Q: The target is a PF04255 family protein from Leptospira: MNKNEFTSIEVIPGYLGGKPFIKGTGVRVSEILDLLLAGISRKGILREYPGICNHDIDSAVSFLEAKLEMARQSQYTHEKVS

The starting nanobody, numbered sequentially along its chain, is: QVQLVESGGGLVQAGGSLRLSCAASGSLYVISAMGWYRQAPGKQRELVAAIYNDGEIEYADSVKGRFTLSRDNAKNTVYLQMNSLKPEDTAVYYCNVEDLREYWGQGTQVTVSS

Computed backbone of the complex, before any changes:
């Protein structure tokens, strides 16, 4: 149950292009993941987006992990996790 | 899943030296920080030293000049060289690694006798 429920994350059709974002903020999950994948420390991320917390970063990681797992199960030859 | 292997703790007399190591392995994407925290009985956990992806190294004021943090990127391993040890350095030392998630070692006891 908890792995499929990202408690910090909301998707609202027509809002922010329907992209996932952190509840109560305008911060999209992709913005957090871009910093994480660029190797920016949690201290640096929280400085960039002071309205989010460590739990929100954890939720963004859980979202990424779920997307990667679905892609891995569906296709091997067309998508590579980078 | 990520595994942290810590080693190097023990009992040493004041003025002595110890070297801690922590090797990270498993499903790592991009390590953004590696370092050491410590916790003495009845006290809050505190940063000792951390090295960040940009090469910056941060030390607690209480250990500057005595402790040196280094990293072997090929082995995803950090080393803490602790010189001129004082009884006040007595604590459990925890390895901390930030990848996408935050990971902590099991802790290693460092005891400095007077």
């Amino acid at each position: 149950m908890n792995k499929n429920e990202f408690t910090s994350i909301e998707v609202i059709p027509g809002y922010l292009g329907g992209k996932p974002f952190i509840k109560g903020t305008g911060v999209r999950v992709s913005e957090i993941l871009d910093l994480l994948l660029a190797g920016i420390s949690r201290k640096g991320i929280l400085r960039e987006y002071p309205g989010i917390c460590n739990h929100d970063i954890d939720s963004a990681v859980s979202f990424l992990e779920a997307k990667l797992e679905m892609a891995r199960q569906s296709q091997y030859t067309h998508e590579k996790v980078s | 899943q990520v595994q942290l292997v810590e080693s190097g703790g023990g009992l040493v007399q004041a003025g002595g030296s110890l070297r801690l190591s922590c090797a990270a392995s498993g499903s790592l994407y991009v390590i953004s920080a590696m370092g050491w925290y410590r916790q003495a009985p009845g006290k809050q956990r505190e940063l000792v030293a951390a090295i960040y992806n940009d090469g910056e190294i941060e030390y607690a004021d209480s250990v500057k000049g005595r402790f040196t943090l280094s990293r072997d990127n090929a082995k995803n391993t950090v080393y803490l060289q602790m010189n001129s040890l004082k009884p006040e350095d007595t604590a459990v030392y925890y390895c901390n690694v930030e990848d996408l998630r935050e990971y902590w070692g099991q802790g290693t006891q460092v005891t400095v006798s007077s």

Every structure and binding outcome here is a prediction from modeling, not a measurement.

The first step is Y52->N + N53->S in the binder's CDR2, where Y52 rests on target S41 and N53 grazes target A38 and G39. What happens?

A: It scores below the starting design, which remains the incumbent. The binder shifts to another pose, with N52 brushing target V11 and G18 and S53 finding no steady partner. Losing the tyrosine ring may remove support for the original pose.

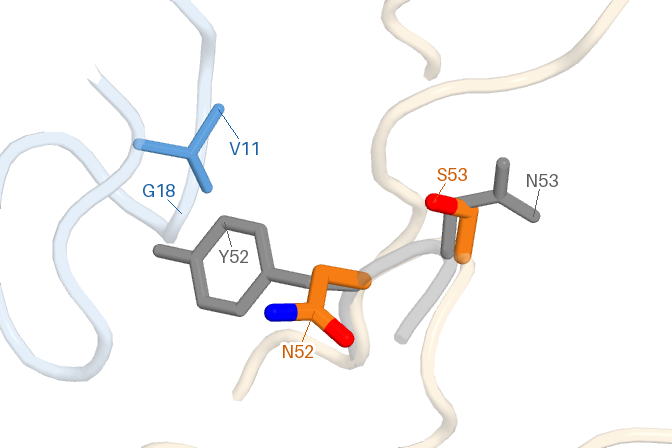
Y52->N + N53->S is shown with target V11 and G18, old side chains in gray, new ones in orange and target residues in blue. The close-ups each come from a single predicted structure, whose polar contacts are dashed; some don't hold up in repeat predictions, and the text doesn't count them.

Q: In CDR3, E98 lies against target R42 and hydrogen-bonds to its backbone. What about E98->D?

A: That brings a large predicted loss, and no reliable pose emerges. Aspartate keeps the charge but is one carbon shorter, so reaching the backbone probably matters.

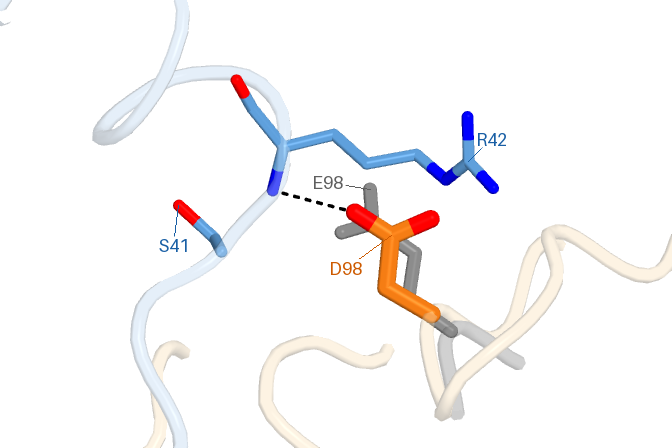
E98->D is shown with target S41 and R42.

Q: And S32->L + N53->M? S32 in CDR1 sits against target G39, I40 and S41, while N53 skims target A38 and G39.

A: Predicted binding is much weaker, with no clear placement of the binder. Leucine may be too bulky so close to this target loop, though the methionine could contribute.

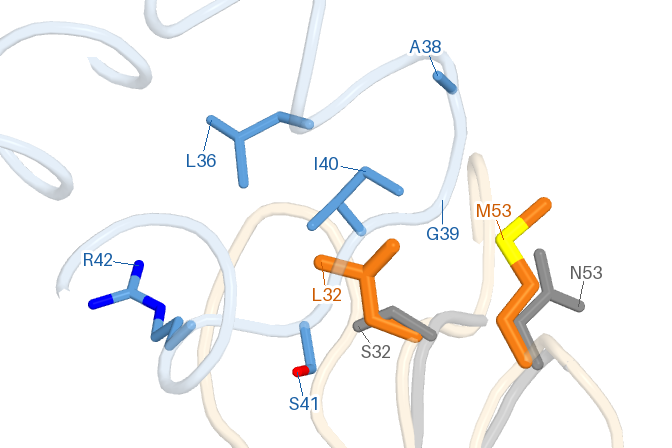
S32->L + N53->M appears beside target A38, G39, I40 and S41.

Q: Next is Y29->E + V30->A + Y52->W + E98->G. On the target, Y29 grazes L68, V30 touches L37 and G39, Y52 meets S41, and E98 holds R42. How does it fare?

A: It scores far below the incumbent and has no dependable pose. Glycine cannot make E98's side-chain hydrogen bond, a plausible cause, but the changes cannot be separated.

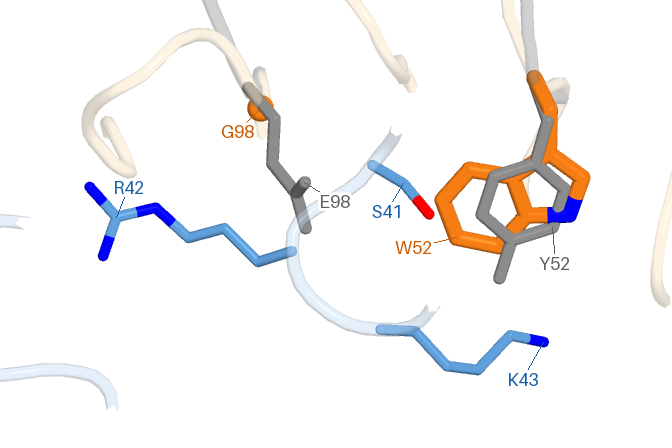
Y52->W + E98->G appears with target S41, R42 and K43.

Q: What does V30->M do alone, where the CDR1 valine touches target L37 and G39?

A: It gives a predicted gain and becomes the incumbent. M30 rests on target G39, while binder Y29 now lies against target L37 and hydrogen-bonds to its backbone. The benefit may come from CDR1 settling differently around the longer side chain.

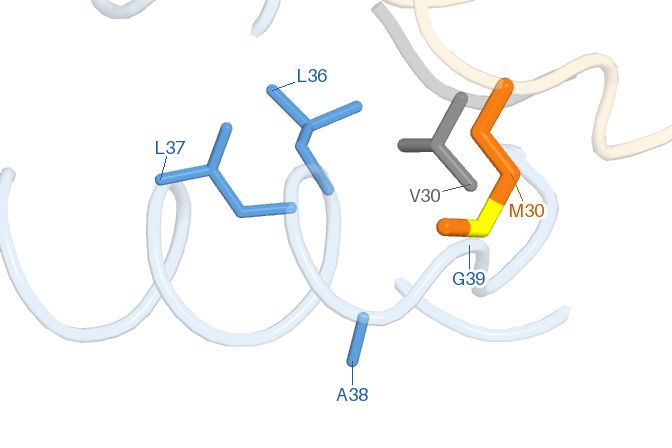
V30->M is shown with target L37 and G39.

Q: R101 in CDR3 touches target V61, hydrogen-bonds to S62 and forms a salt bridge with E65. What about R101->L?

A: The change is predicted to be severely damaging, leaving the pose uncertain. Leucine offers a nonpolar surface but neither charge nor side-chain hydrogen bonds, so the polar links to this helix likely matter.

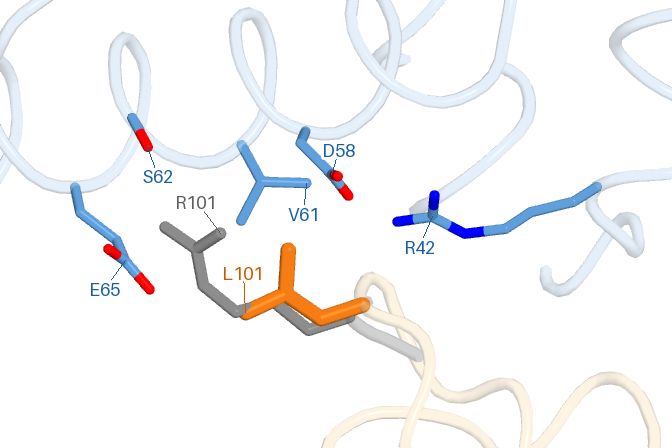
R101->L appears with target V61, S62 and E65.

Q: How about A33->L + L100->F? A33 brushes target S41, and L100 sits on target L36 and V61, with a backbone hydrogen bond to R42.

A: Predicted binding is stronger, and both changes carry forward. L33 still only brushes target S41, whereas F100 keeps the old contacts and adds target L37 and L64. The ring probably fills this hydrophobic patch more fully, although it is not tested alone here.

Elsewhere, binder Y29 trades target L37 for a hydrogen bond to E65, binder Y52 gains one to target K43, and binder N53 settles onto target G39.

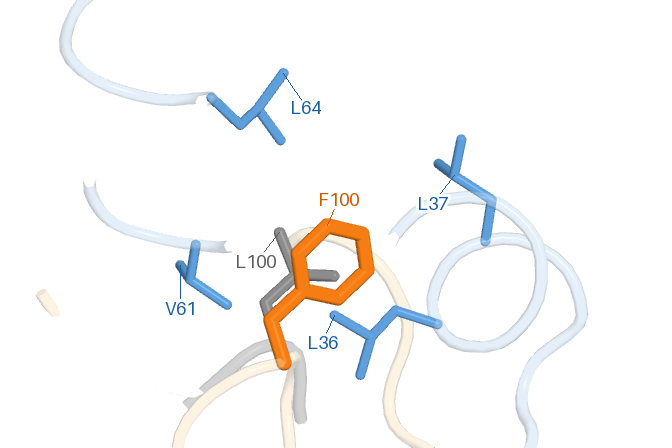
L100->F is shown among target L36, L37, V61 and L64.

Q: Binder S32 now rests on target G39. What follows from S32->W?

A: A large predicted loss follows, with no convincing pose. As the earlier leucine suggests, there seems to be little room between this position and the target loop.

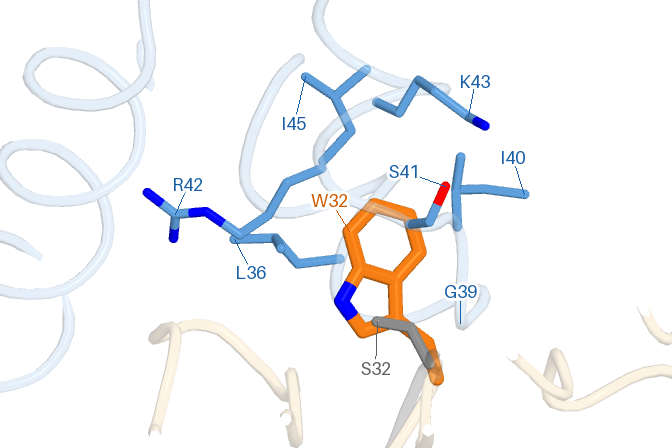
S32->W appears beside target G39, I40 and S41.

Q: Consider L28->F + M30->I + E56->D + E102->A. L28 and E56 have no steady partners, M30 touches target G39, and E102 grazes target R42. What is the result?

A: The set is predicted to be advantageous and becomes the incumbent. I30 lies against target L37 and A102 against target R42, while F28 and D56 make no lasting contact. Isoleucine may suit the nonpolar leucine, and alanine may fit more closely beside the arginine, but no single change can take the credit.

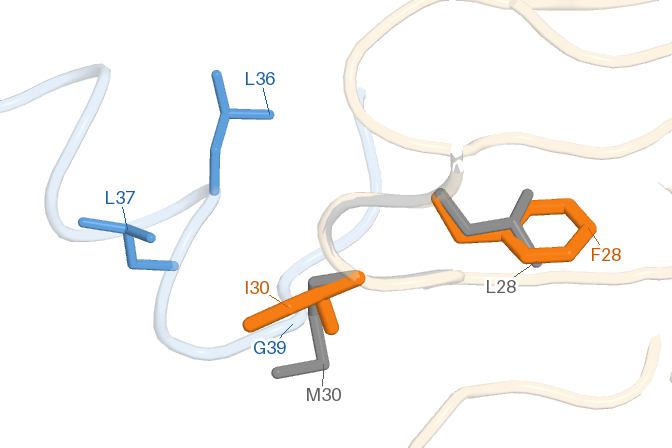
L28->F + M30->I is shown with target L36, L37 and G39.

Q: What about S32->F + Y52->H + N53->M + R101->N? S32 and N53 touch target G39, Y52 engages target S41 and K43, and R101 holds target V61, S62 and E65.

A: It scores far below the incumbent, and the binder cannot be placed reliably. Bulk at position 32 and loss of the arginine are both suspects, given the earlier single changes.

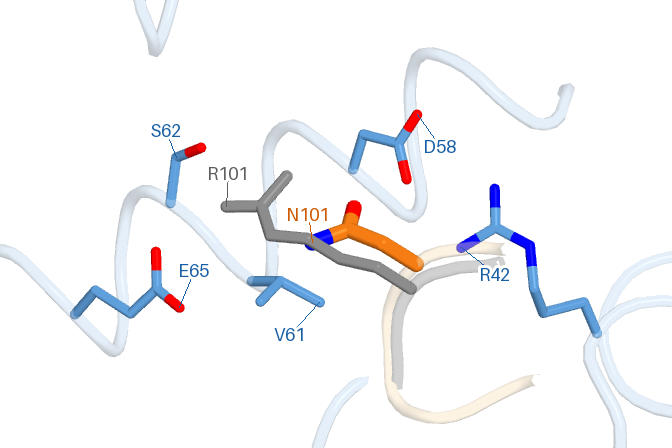
R101->N appears with target V61, S62 and E65.

Q: Binder F100 covers target L36, L37, V61 and L64. How does F100->N compare?

A: Predicted binding is far weaker, with no settled pose. A small polar amide is probably a poor match for those hydrocarbon side chains.

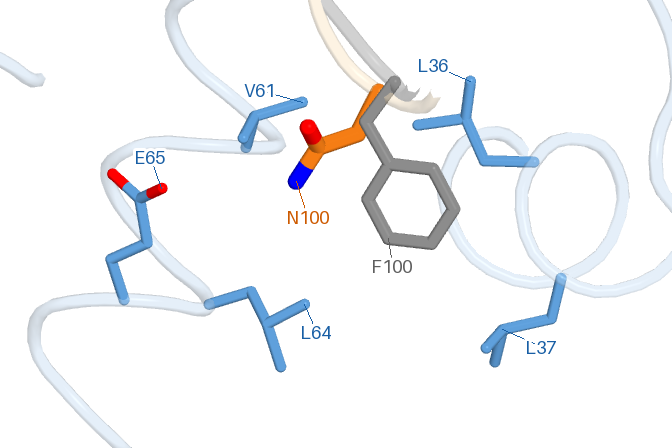
F100->N is shown among target L36, L37, V61 and L64.

Q: And E58->W + E98->W? Binder E58 forms a salt bridge with target K43, and E98 bonds to the backbone of target R42.

A: The pair is predicted to be highly damaging and yields no trustworthy pose. Tryptophan removes the carboxylate and adds bulk at each site, and either change could be responsible.

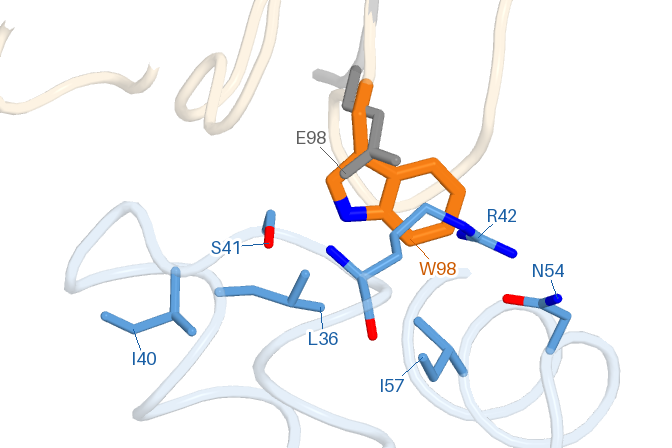
E98->W appears with target S41, R42 and I57.

Q: What does E98->Y do alone at that contact with target R42?

A: It scores far below the incumbent, its pose unresolved. Together with the aspartate result, this suggests that the site needs both glutamate's length and its carboxylate.

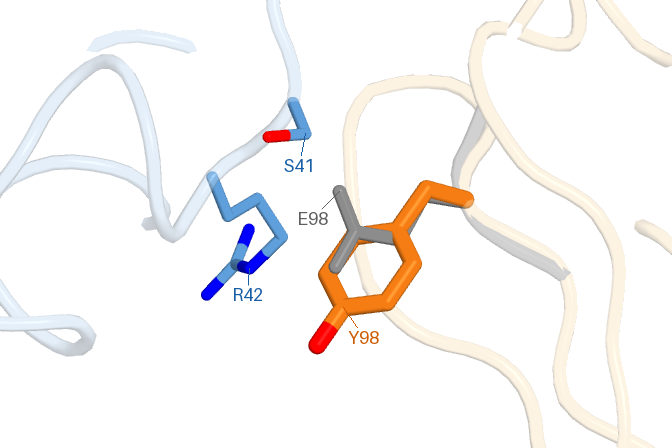
E98->Y is shown with target S41 and R42.

Q: Next comes F100->I + A102->E, with F100 on the hydrophobic patch and A102 against target R42. How does that go?

A: The predicted loss is large. I100 keeps target L36, L37, V61 and the backbone bond to R42, but misses L64. E102 still touches target R42 and adds a hydrogen bond to target N54.

Binder I30 and R101 gain some packing, but the hydrogen bonds from Y29 to target E65 and from R101 to target S62 disappear, as does N53's contact with target G39. The new contacts apparently cannot offset these losses and the reduced coverage of the patch.

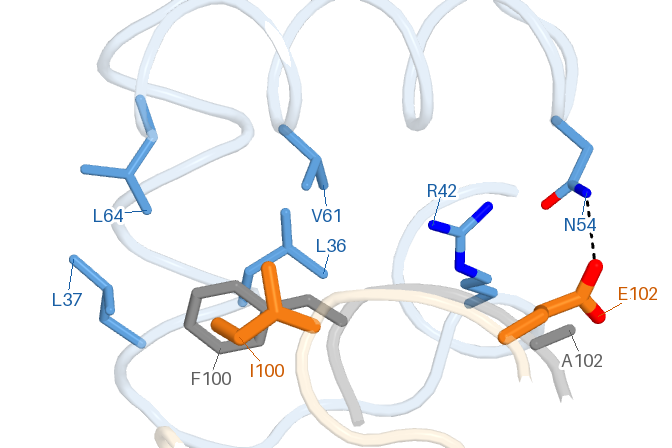
F100->I + A102->E appears with target L36, R42, N54 and L64.

Q: What of Y29->N + E58->D + F100->L + R101->N? Y29 and R101 both engage target E65, E58 pairs with target K43, and F100 fills the patch.

A: Predicted binding is much weaker, and no clear pose forms. Every replacement is shorter, so several contacts may fall out of reach together.

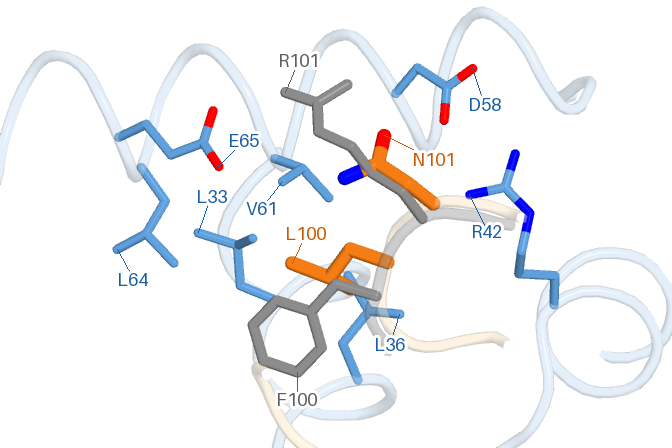
F100->L + R101->N is shown with target L36, V61, L64 and E65.

Q: And L33->F + N53->H + F100->W + A102->S? These binder residues respectively skim target S41, touch G39, cover the patch and meet R42.

A: The combination is predicted to be very damaging, with no reliable placement. Tryptophan might overfill the patch, but without contacts to inspect, the cause stays open.

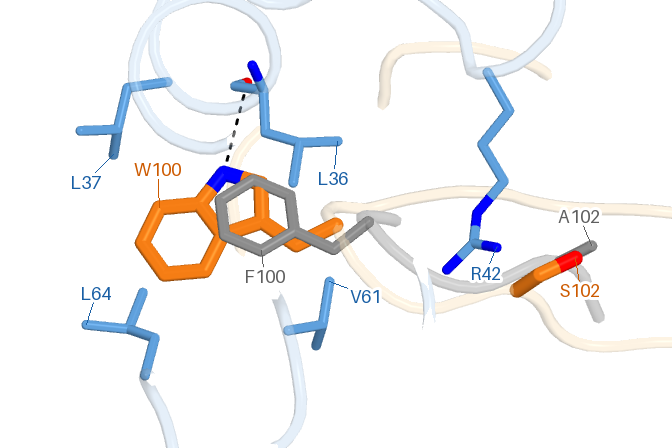
F100->W + A102->S appears with target L36, L37, R42, V61 and L64.

Q: Binder N53 rests on target G39. What does N53->S do by itself?

A: It is predicted to be tolerated, scoring about level with the incumbent, and is not carried forward. Serine keeps the contact and adds a hydrogen bond to the backbone of target G39, with no evident benefit. That points toward Y52->N as the trouble in the first step, though the surrounding sequence differs.

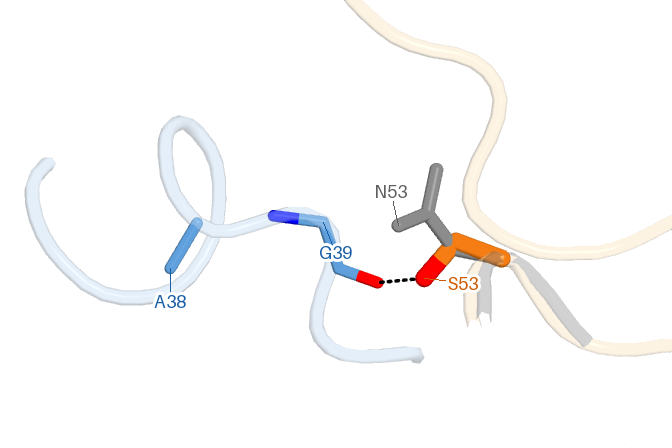
N53->S is shown with target A38 and G39.

Q: Which design comes out best overall?

A: The incumbent, carrying L28->F + V30->I + A33->L + E56->D + L100->F + E102->A, scores far above the start and has a confidently predicted interface. Its sequence is: QVQLVESGGGLVQAGGSLRLSCAASGSFYIISLMGWYRQAPGKQRELVAAIYNDGDIEYADSVKGRFTLSRDNAKNTVYLQMNSLKPEDTAVYYCNVEDFRAYWGQGTQVTVSS

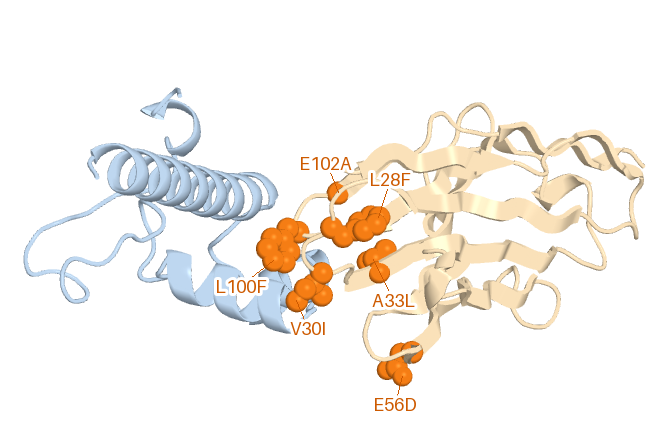
The whole final complex shows the target in pale blue and the binder in pale orange, with side chains that differ from the start as orange spheres.

Q: What does this target want from a binder?

A: The predictions favor an interface built on CDR3: glutamate at 98 to reach the backbone of target R42, phenylalanine at 100 to cover target L36, L37, V61 and L64, and arginine at 101 to engage target S62 and E65. They also favor a small serine at 32 against target G39.

Support appears to come from binder Y29 bonding to target E65, I30 on target L37, Y52 and E58 at target K43, and A102 beside target R42, though none of these is tested in isolation. Position 53 accepts asparagine or serine. The predictions argue against bulk at 32, shorter or aromatic replacements for E98, a smaller or polar side chain at 100, and losing the arginine at 101.